# Substitutions in a minibinder against an Acinetobacter DUF306 protein

The target was a DUF306 domain-containing protein from Acinetobacter, and the sequence used may represent one domain of it. The site consisted mainly of two loops, together with part of a helix and a strand.

Target sequence: MPMLKPLLASCMMIASITATSCVTTHSFNTSNPSTHKKDFELENQVWIATKINHIGIETNPLTGKRPSIEFDTKNNRFFANDGCNRIQGNYALKGNYLRLDSMTSTEIACFNQEIKLIANQYKQALNHVASYQIHGQELRLLDSSGKILVHFIRANQSRM

Starting minibinder, 63 residues: DRIDELFYENAEDAVAIMESKDKEKKIKEQAEFFKKEYGVSEKEFRKKARKYAKKYRKWKAKQ

Backbone model:
Amino acid sequence: MPMLKPLLASCMMIASITATSCVTTHSFNTSNPSTHKKDFELENQVWIATKINHIGIETNPLTGKRPSIEFDTKNNRFFANDGCNRIQGNYALKGNYLRLDSMTSTEIACFNQEIKLIANQYKQALNHVASYQIHGQELRLLDSSGKILVHFIRANQSRM
Amino acid sequence: DRIDELFYENAEDAVAIMESKDKEKKIKEQAEFFKKEYGVSEKEFRKKARKYAKKYRKWKAKQ
């Protein structure tokens, strides 16, 4: 009977589907979820600010620039730009705890009004950083109470 | 000079103004800000914006 081929296919498909044990068996020895901490490490990345104190920030209306920060492992230094001035100092990490200190800043005035307001808020936020979180391509800097001070996105690394 | 340093550090802003479709409007807005905040006249603002935009474009062309 040429109809026996459809019956064999049906039985095989039913056995395959009811082998929910395949799901269990295929789950055996699955590698642990990969931590991509190197791919999303805080350090040696350029981070571009998107929110300060829950307020979304726009790019500089003239050039599209935004405040930024980078943590350089070479000398454990951080470098930031608040849109008006360059900020630098030391940082220390222990797990997700982060301390910024010895901050110095250029004393260049602000080029436009919109950035003047943002730069002051960004600088004040950096003075209170106590920890960080990374979620995908987002960095969050938090104060000692766990309040999110600044949100960042990871810059395109291909230019670097 | 503090104002020269400001333009040097923000030369891309100067280029954006000088190449803008709305060039005169942006000059007026930014010059008014510089006048109020730094005591810079519109004449001086225009002079420095042209100077540093030119320097930046020349530097960029060599990259």

Helices 1 and 2 of the binder met the target loops containing L62 and I108 through N112. All structures and binding effects described here were computed rather than measured. Each design was made from, and compared with, the best design up to that point, called the working design. Substitutions always refer to the binder.

## 1. F33->Q

F33, in helix 2, lay against target residues F111, N112 and Q113. When F33->Q was introduced, predicted binding declined sharply, and the starting design was retained. The variant could not be placed reliably on the target, possibly because glutamine lacks the broad nonpolar face of a phenyl ring.

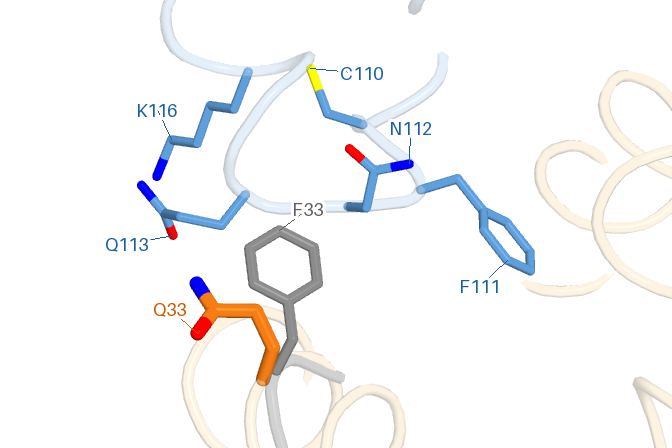
F33->Q overlaid near target F111, N112 and Q113, with the old side chain gray, the new one orange and target residues blue. Dashes in these pictures mark polar contacts in a single prediction; the description keeps to bonds found in a majority of the models.

## 2. F7->L

F7, in helix 1, contacted target F111. Predicted binding strength for the F7->L variant was far lower than for the working design, so F7 stayed. No dependable binding arrangement emerged. Leucine is also hydrophobic, which suggested that the size or shape of the ring mattered.

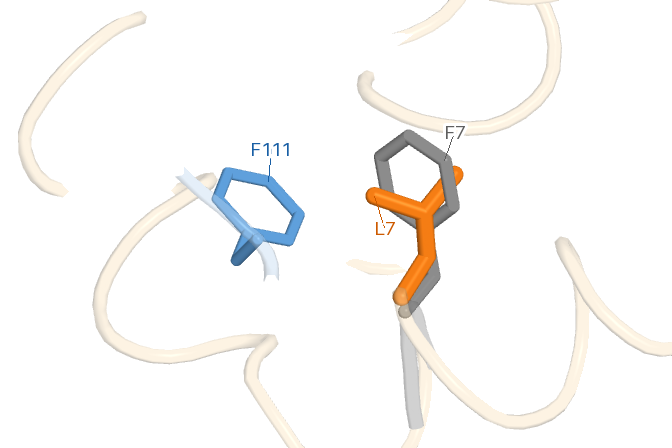
F7->L overlaid near target F111.

## 3. Q30->F

Q30, in helix 2, touched target L62 and hydrogen-bonded to the backbone of target F111. Once Q30->F was made, the binder was predicted to bind much more loosely, and the substitution was dropped. Its placement was uncertain. Phenylalanine's side chain cannot supply that hydrogen bond, which may have contributed.

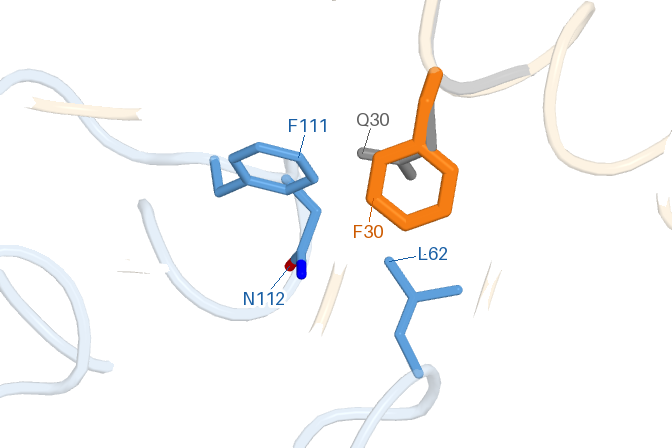
Q30->F overlaid near target L62, F111 and N112.

## 4. F33->I

Isoleucine replaced the F33 ring that covered target F111, N112 and Q113. Following F33->I, predicted binding was greatly reduced, and F33 was kept. The modelled complex was unreliable, but the result implied that hydrophobic character alone was insufficient here.

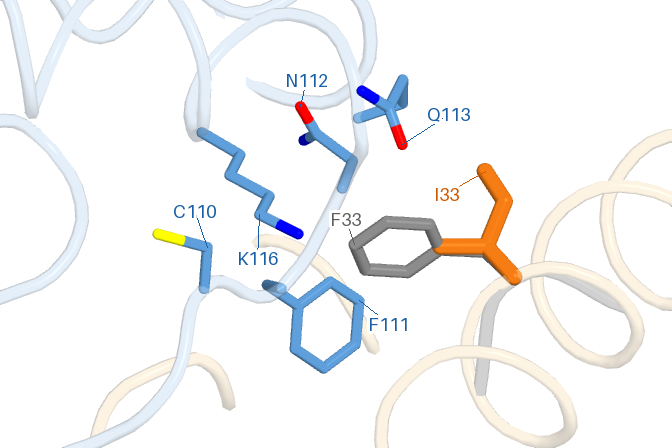
F33->I overlaid near target F111, N112 and Q113.

## 5. K26->Y and F33->Q

K26, in helix 2, grazed target L62, while F33 rested on target F111 through Q113. When K26->Y and F33->Q were introduced together, predicted binding fell steeply, and neither was kept. No trustworthy placement was found. F33->Q had been damaging alone, so the pair revealed little about K26->Y.

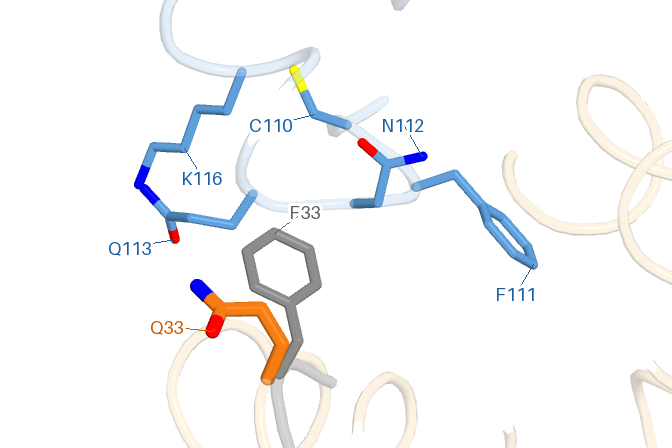
F33->Q from the paired substitutions, overlaid near target F111 through Q113.

## 6. F45->L

F45, in helix 3, had no persistent contact with the target. Computed binding strength for the F45->L variant was far below that of the working design, which was retained. The binding arrangement was unresolved, and direct contacts did not explain the loss. F45 may have supported the binder's own fold.

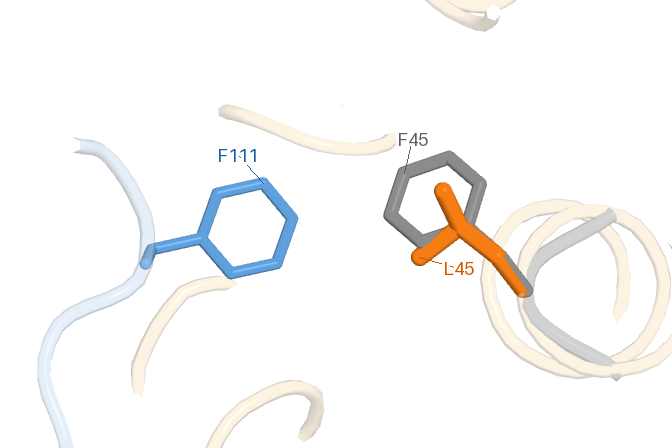
F45->L overlaid, with target F111 shown.

## 7. L6->W

L6, in helix 1, fitted against target I108, A109, C110 and F111. With L6->W in place, the binder was expected to bind much more loosely, so leucine stayed. The variant had no well-defined position on the target. The bulky indole probably could not fit so close to the loop.

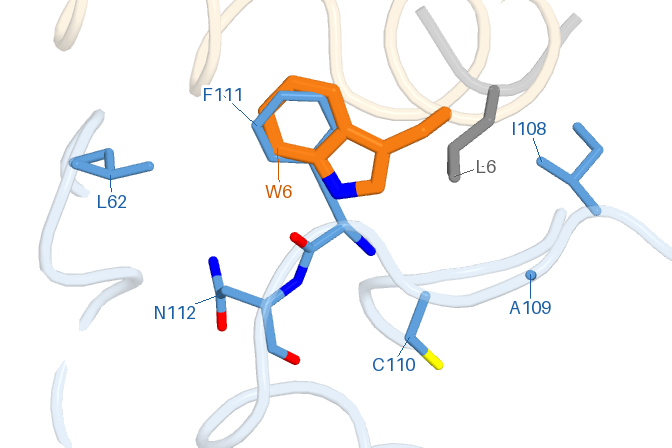
L6->W overlaid near target I108 through F111.

## 8. L6->Y

Tyrosine replaced the same leucine, beside target I108 through F111. Following L6->Y, modelled binding was severely reduced, and the substitution was discarded. Placement was again unreliable. Both aromatic replacements were consistent with limited room at position 6.

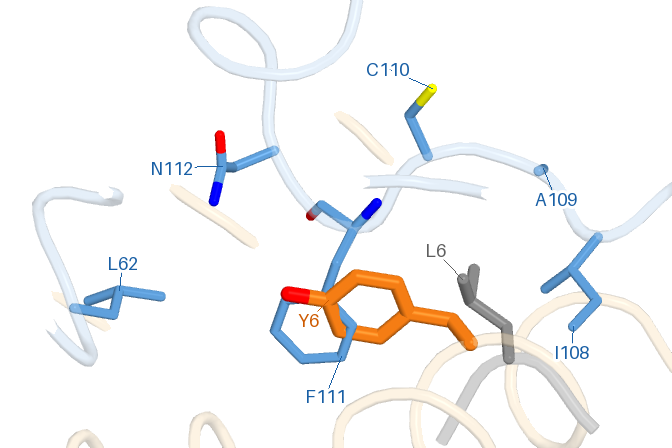
L6->Y overlaid near target I108 through F111.

## 9. K26->Y and Q30->Y

K26 made only marginal contact with target L62, whereas Q30 met both L62 and the target's F111 backbone. When K26->Y and Q30->Y were introduced, predicted binding improved, and this became the working design.

Both tyrosines lay against target L62. Y30 also contacted target F111 and N112, forming a hydrogen bond with the latter, and binder F33 gained contact with target C110. The rings plausibly covered more nonpolar surface while keeping a polar group available, although neither substitution could be credited separately.

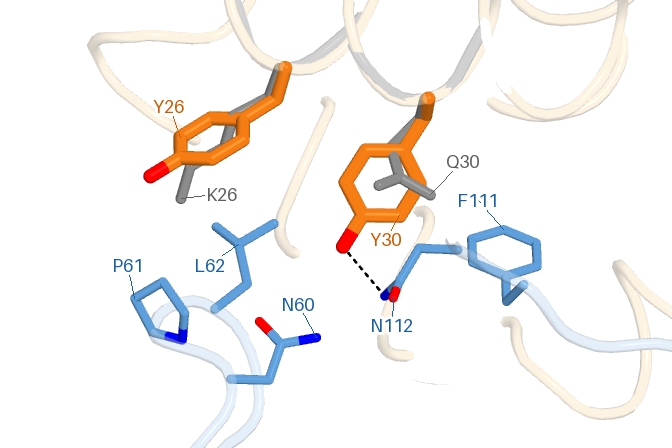
K26->Y and Q30->Y overlaid near target L62, F111 and N112.

## 10. E29->K and F33->Q

E29, in helix 2, had no regular target partner, while F33 now spanned target C110 through Q113 and K116. Predicted binding strength with E29->K and F33->Q was far lower than for the working design, and the pair was rejected.

The binder shifted on the target. K29 found no stable partner, and Q33 only brushed target N112 and E114. Binder E9 and N10 gained hydrogen bonds to the target's A109 backbone, but E9 lost its salt bridge to target R86, and binder L6 left target C110 and F111. Removing the ring seemed to disturb helix 1 as well.

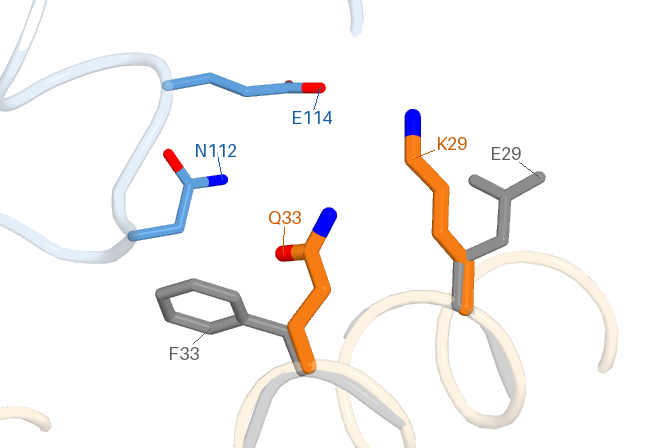
E29->K and F33->Q overlaid near target N112 and E114.

## 11. E29->K

E29, which lacked a lasting target contact, was next replaced alone. Once E29->K was made, the binder was predicted to bind more tightly, and the substitution was carried forward. K29 formed a salt bridge with target E114, so the gain probably came from placing a positive charge near that carboxylate. This pointed to F33->Q as the liability in design 10.

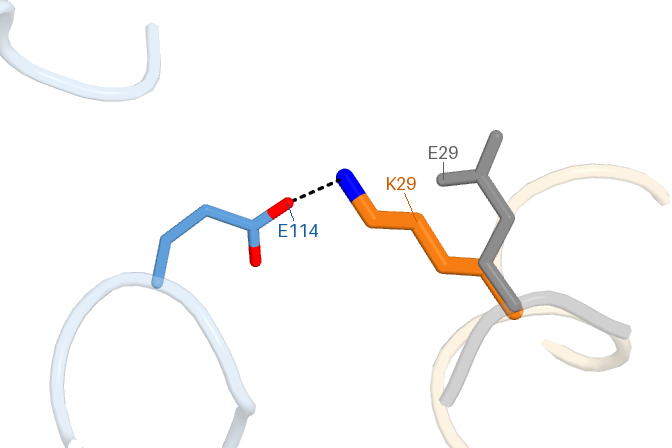
E29->K beside target E114.

## 12. D13->E

In the working design, D13 of helix 1 contacted target T63 and F111 and formed a salt bridge with target K65. Following D13->E, predicted binding was enhanced, and E13 joined the working design.

E13 kept the T63 and F111 contacts but exchanged the salt bridge for a hydrogen bond to target N112. Binder Y30 lost its own hydrogen bond to N112, and binder L6 lost contact with target I108. The extra methylene may have positioned the carboxylate well enough to outweigh these losses.

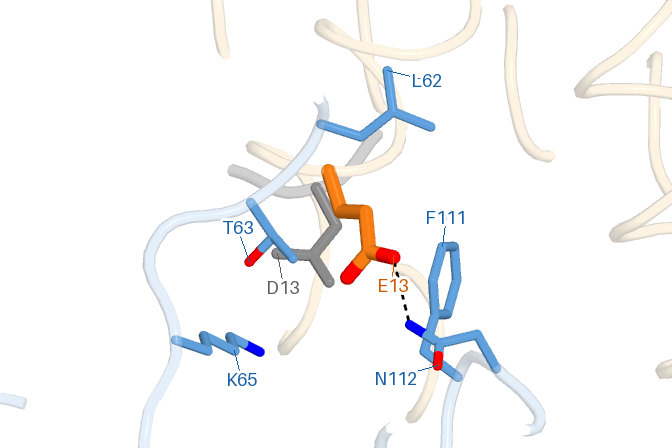
D13->E beside target T63, K65, F111 and N112.

## 13. F33->Q

F33 still covered target C110 through Q113 and K116. When F33->Q was introduced into the updated working design, predicted binding dropped sharply, so F33 remained.

Q33 touched target Q113 and hydrogen-bonded to its backbone, but lost the ring's other partners. Some contacts formed elsewhere, including binder I17 and F45 with target F111, while the links from binder E9 to target R86 and binder N10 to target K65 disappeared. A local hydrogen bond apparently could not replace broad packing.

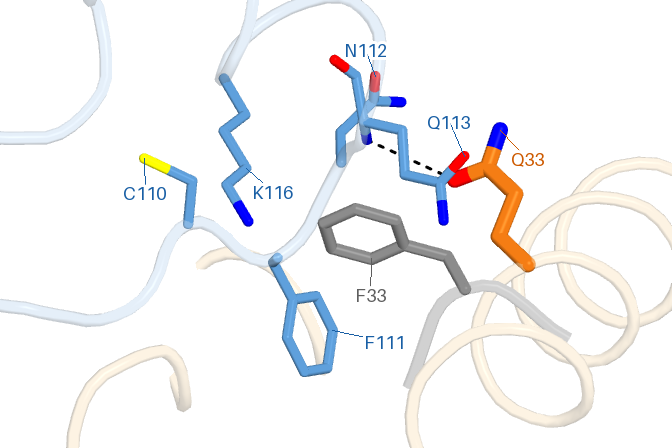
F33->Q beside target C110 through Q113 and K116.

## 14. L6->I and F33->Q

L6 contacted target A109, C110 and F111, and F33 lay across target C110 through Q113 and K116. Predicted binding strength with L6->I and F33->Q was lower than for the working design, and neither was retained.

The binder moved, leaving I6 with only target F111 and Q33 with a hydrogen bond to target N112. Helix 1 gained contacts with target A109 but lost polar links to target R86, K65 and N112. Reduced packing at both positions may have contributed.

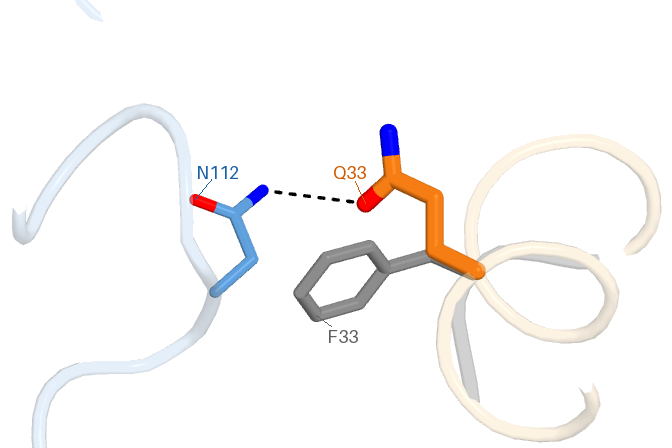
F33->Q overlaid near target N112.

## 15. Y30->F

Y30 sat against target L62, F111 and N112. Once Y30->F removed its hydroxyl, the binder was predicted to bind more loosely, and tyrosine was kept. F30 touched the same residues, so the contacts did not explain the decline. The hydroxyl appeared useful even though its hydrogen bond to N112 had already been lost in design 12.

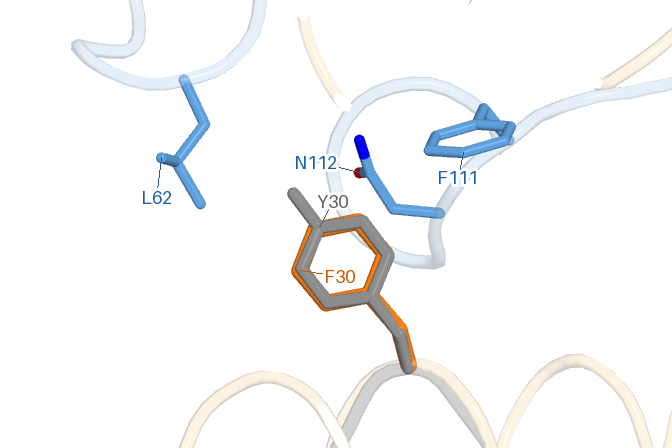
Y30->F overlaid near target L62, F111 and N112.

## 16. A16->L and F33->Q

A16, in helix 1, touched target L62, while F33 engaged target C110 through Q113 and K116. Following A16->L and F33->Q, computed binding was greatly reduced, and the working design was unchanged.

L16 reached target T63 as well as L62, but Q33 held only target Q113. Binder L6 lost target C110 and F111, and the salt bridge to target R86 broke. The resemblance to design 13 suggested that the larger residue at position 16 could not offset loss of the ring.

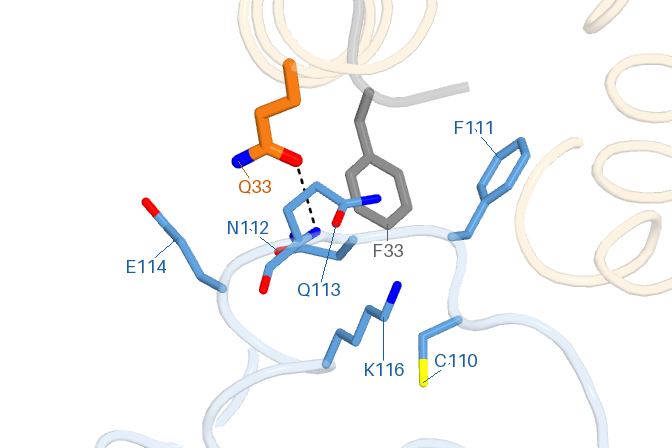
F33->Q beside target C110 through E114 and K116.

## 17. R2->N and F33->S

R2, in helix 1, lightly touched target E107 and A109, and F33 spanned target C110 through Q113 and K116. When R2->N and F33->S were introduced, predicted binding declined steeply, and both were discarded.

N2 had no consistent target contact, and S33 scarcely reached target Q113. Binder Y30 regained its hydrogen bond to target N112, but the links to target R86 and K65 were lost. Serine was probably too small to replace the ring, although an effect of R2->N could not be excluded.

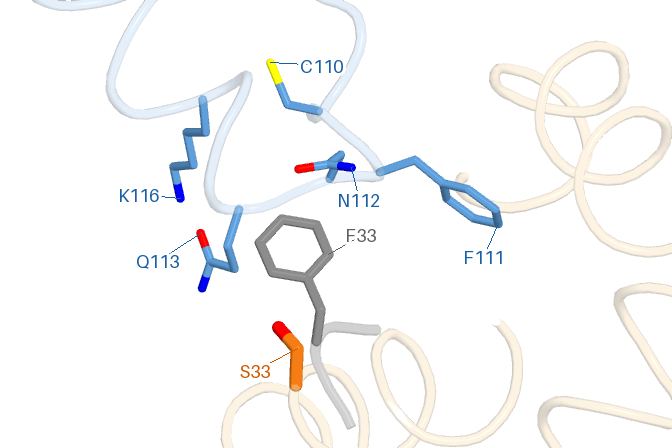
F33->S beside target C110 through Q113 and K116.

## 18. L6->I and A16->L

L6 rested on target A109, C110 and F111, and A16 on target L62. Modelled binding strength with L6->I and A16->L was lower than for the working design, so neither was carried forward.

I6 kept A109 and F111 but lost C110, L16 added target T63, and binder N10 lost its hydrogen bond to target K65. Isoleucine branches nearer the backbone and may have fitted the loop less well, but neither substitution was tested alone.

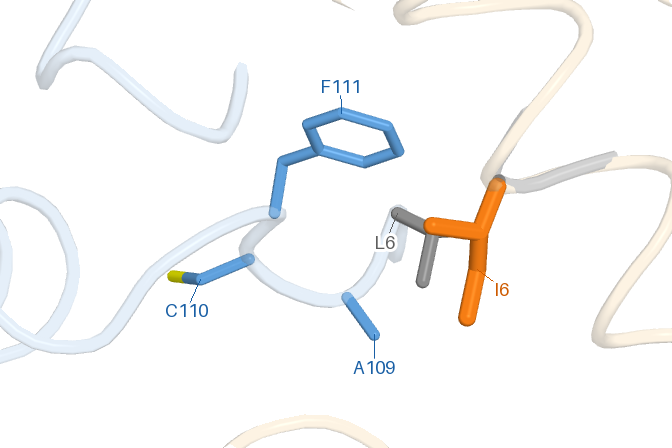
L6->I overlaid near target A109, C110 and F111.

## 19. Y26->I

Y26 lay against target L62. With Y26->I in place, the binder was predicted to bind about as before, and the working design kept Y26. I26 maintained the L62 contact, suggesting that nonpolar surface served here with or without a ring.

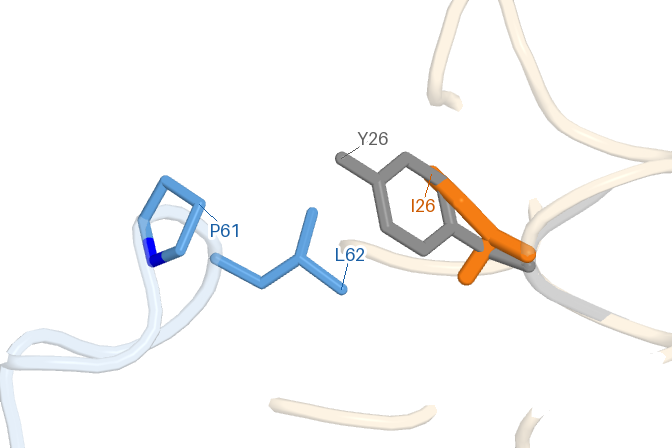
Y26->I beside target P61 and L62.

## The final design and the target's preferences

The best design was design 12, which carried K26->Y, Q30->Y, E29->K and D13->E. Its predicted binding was far stronger than that of the starting design, and its interface was modelled with confidence.

Final sequence: DRIDELFYENAEEAVAIMESKDKEKYIKKYAEFFKKEYGVSEKEFRKKARKYAKKYRKWKAKQ

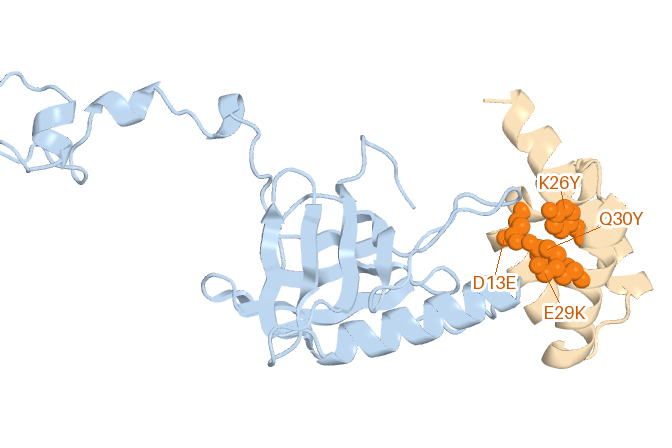
The final complex, with the target pale blue, the binder pale orange and side chains that differ from the start as orange spheres.

The predictions favored a binder that surrounded target F111 with hydrophobic side chains, supplied by L6, F7, Y30, F33 and F34. Phenylalanine was preferred at positions 7 and 33, leucine at 6, and tyrosine over phenylalanine at 30. Beside target L62, binder position 26 accepted either tyrosine or isoleucine.

Around this center, the predictions favored lysine at 29 opposite target E114 and glutamate at 13 reaching target N112. Binder E9, N10, E37 and Y38 made polar links to target R86, K65, K116 and the C110 backbone, respectively, although these positions, like F34, were never varied.

The predictions argued against large aromatics at position 6 and against replacing F7 or F45 with leucine, even though F45 lacked a regular target contact. Most consistently, they argued against removing the F33 ring, since every design with glutamine, isoleucine or serine there was predicted to bind more weakly.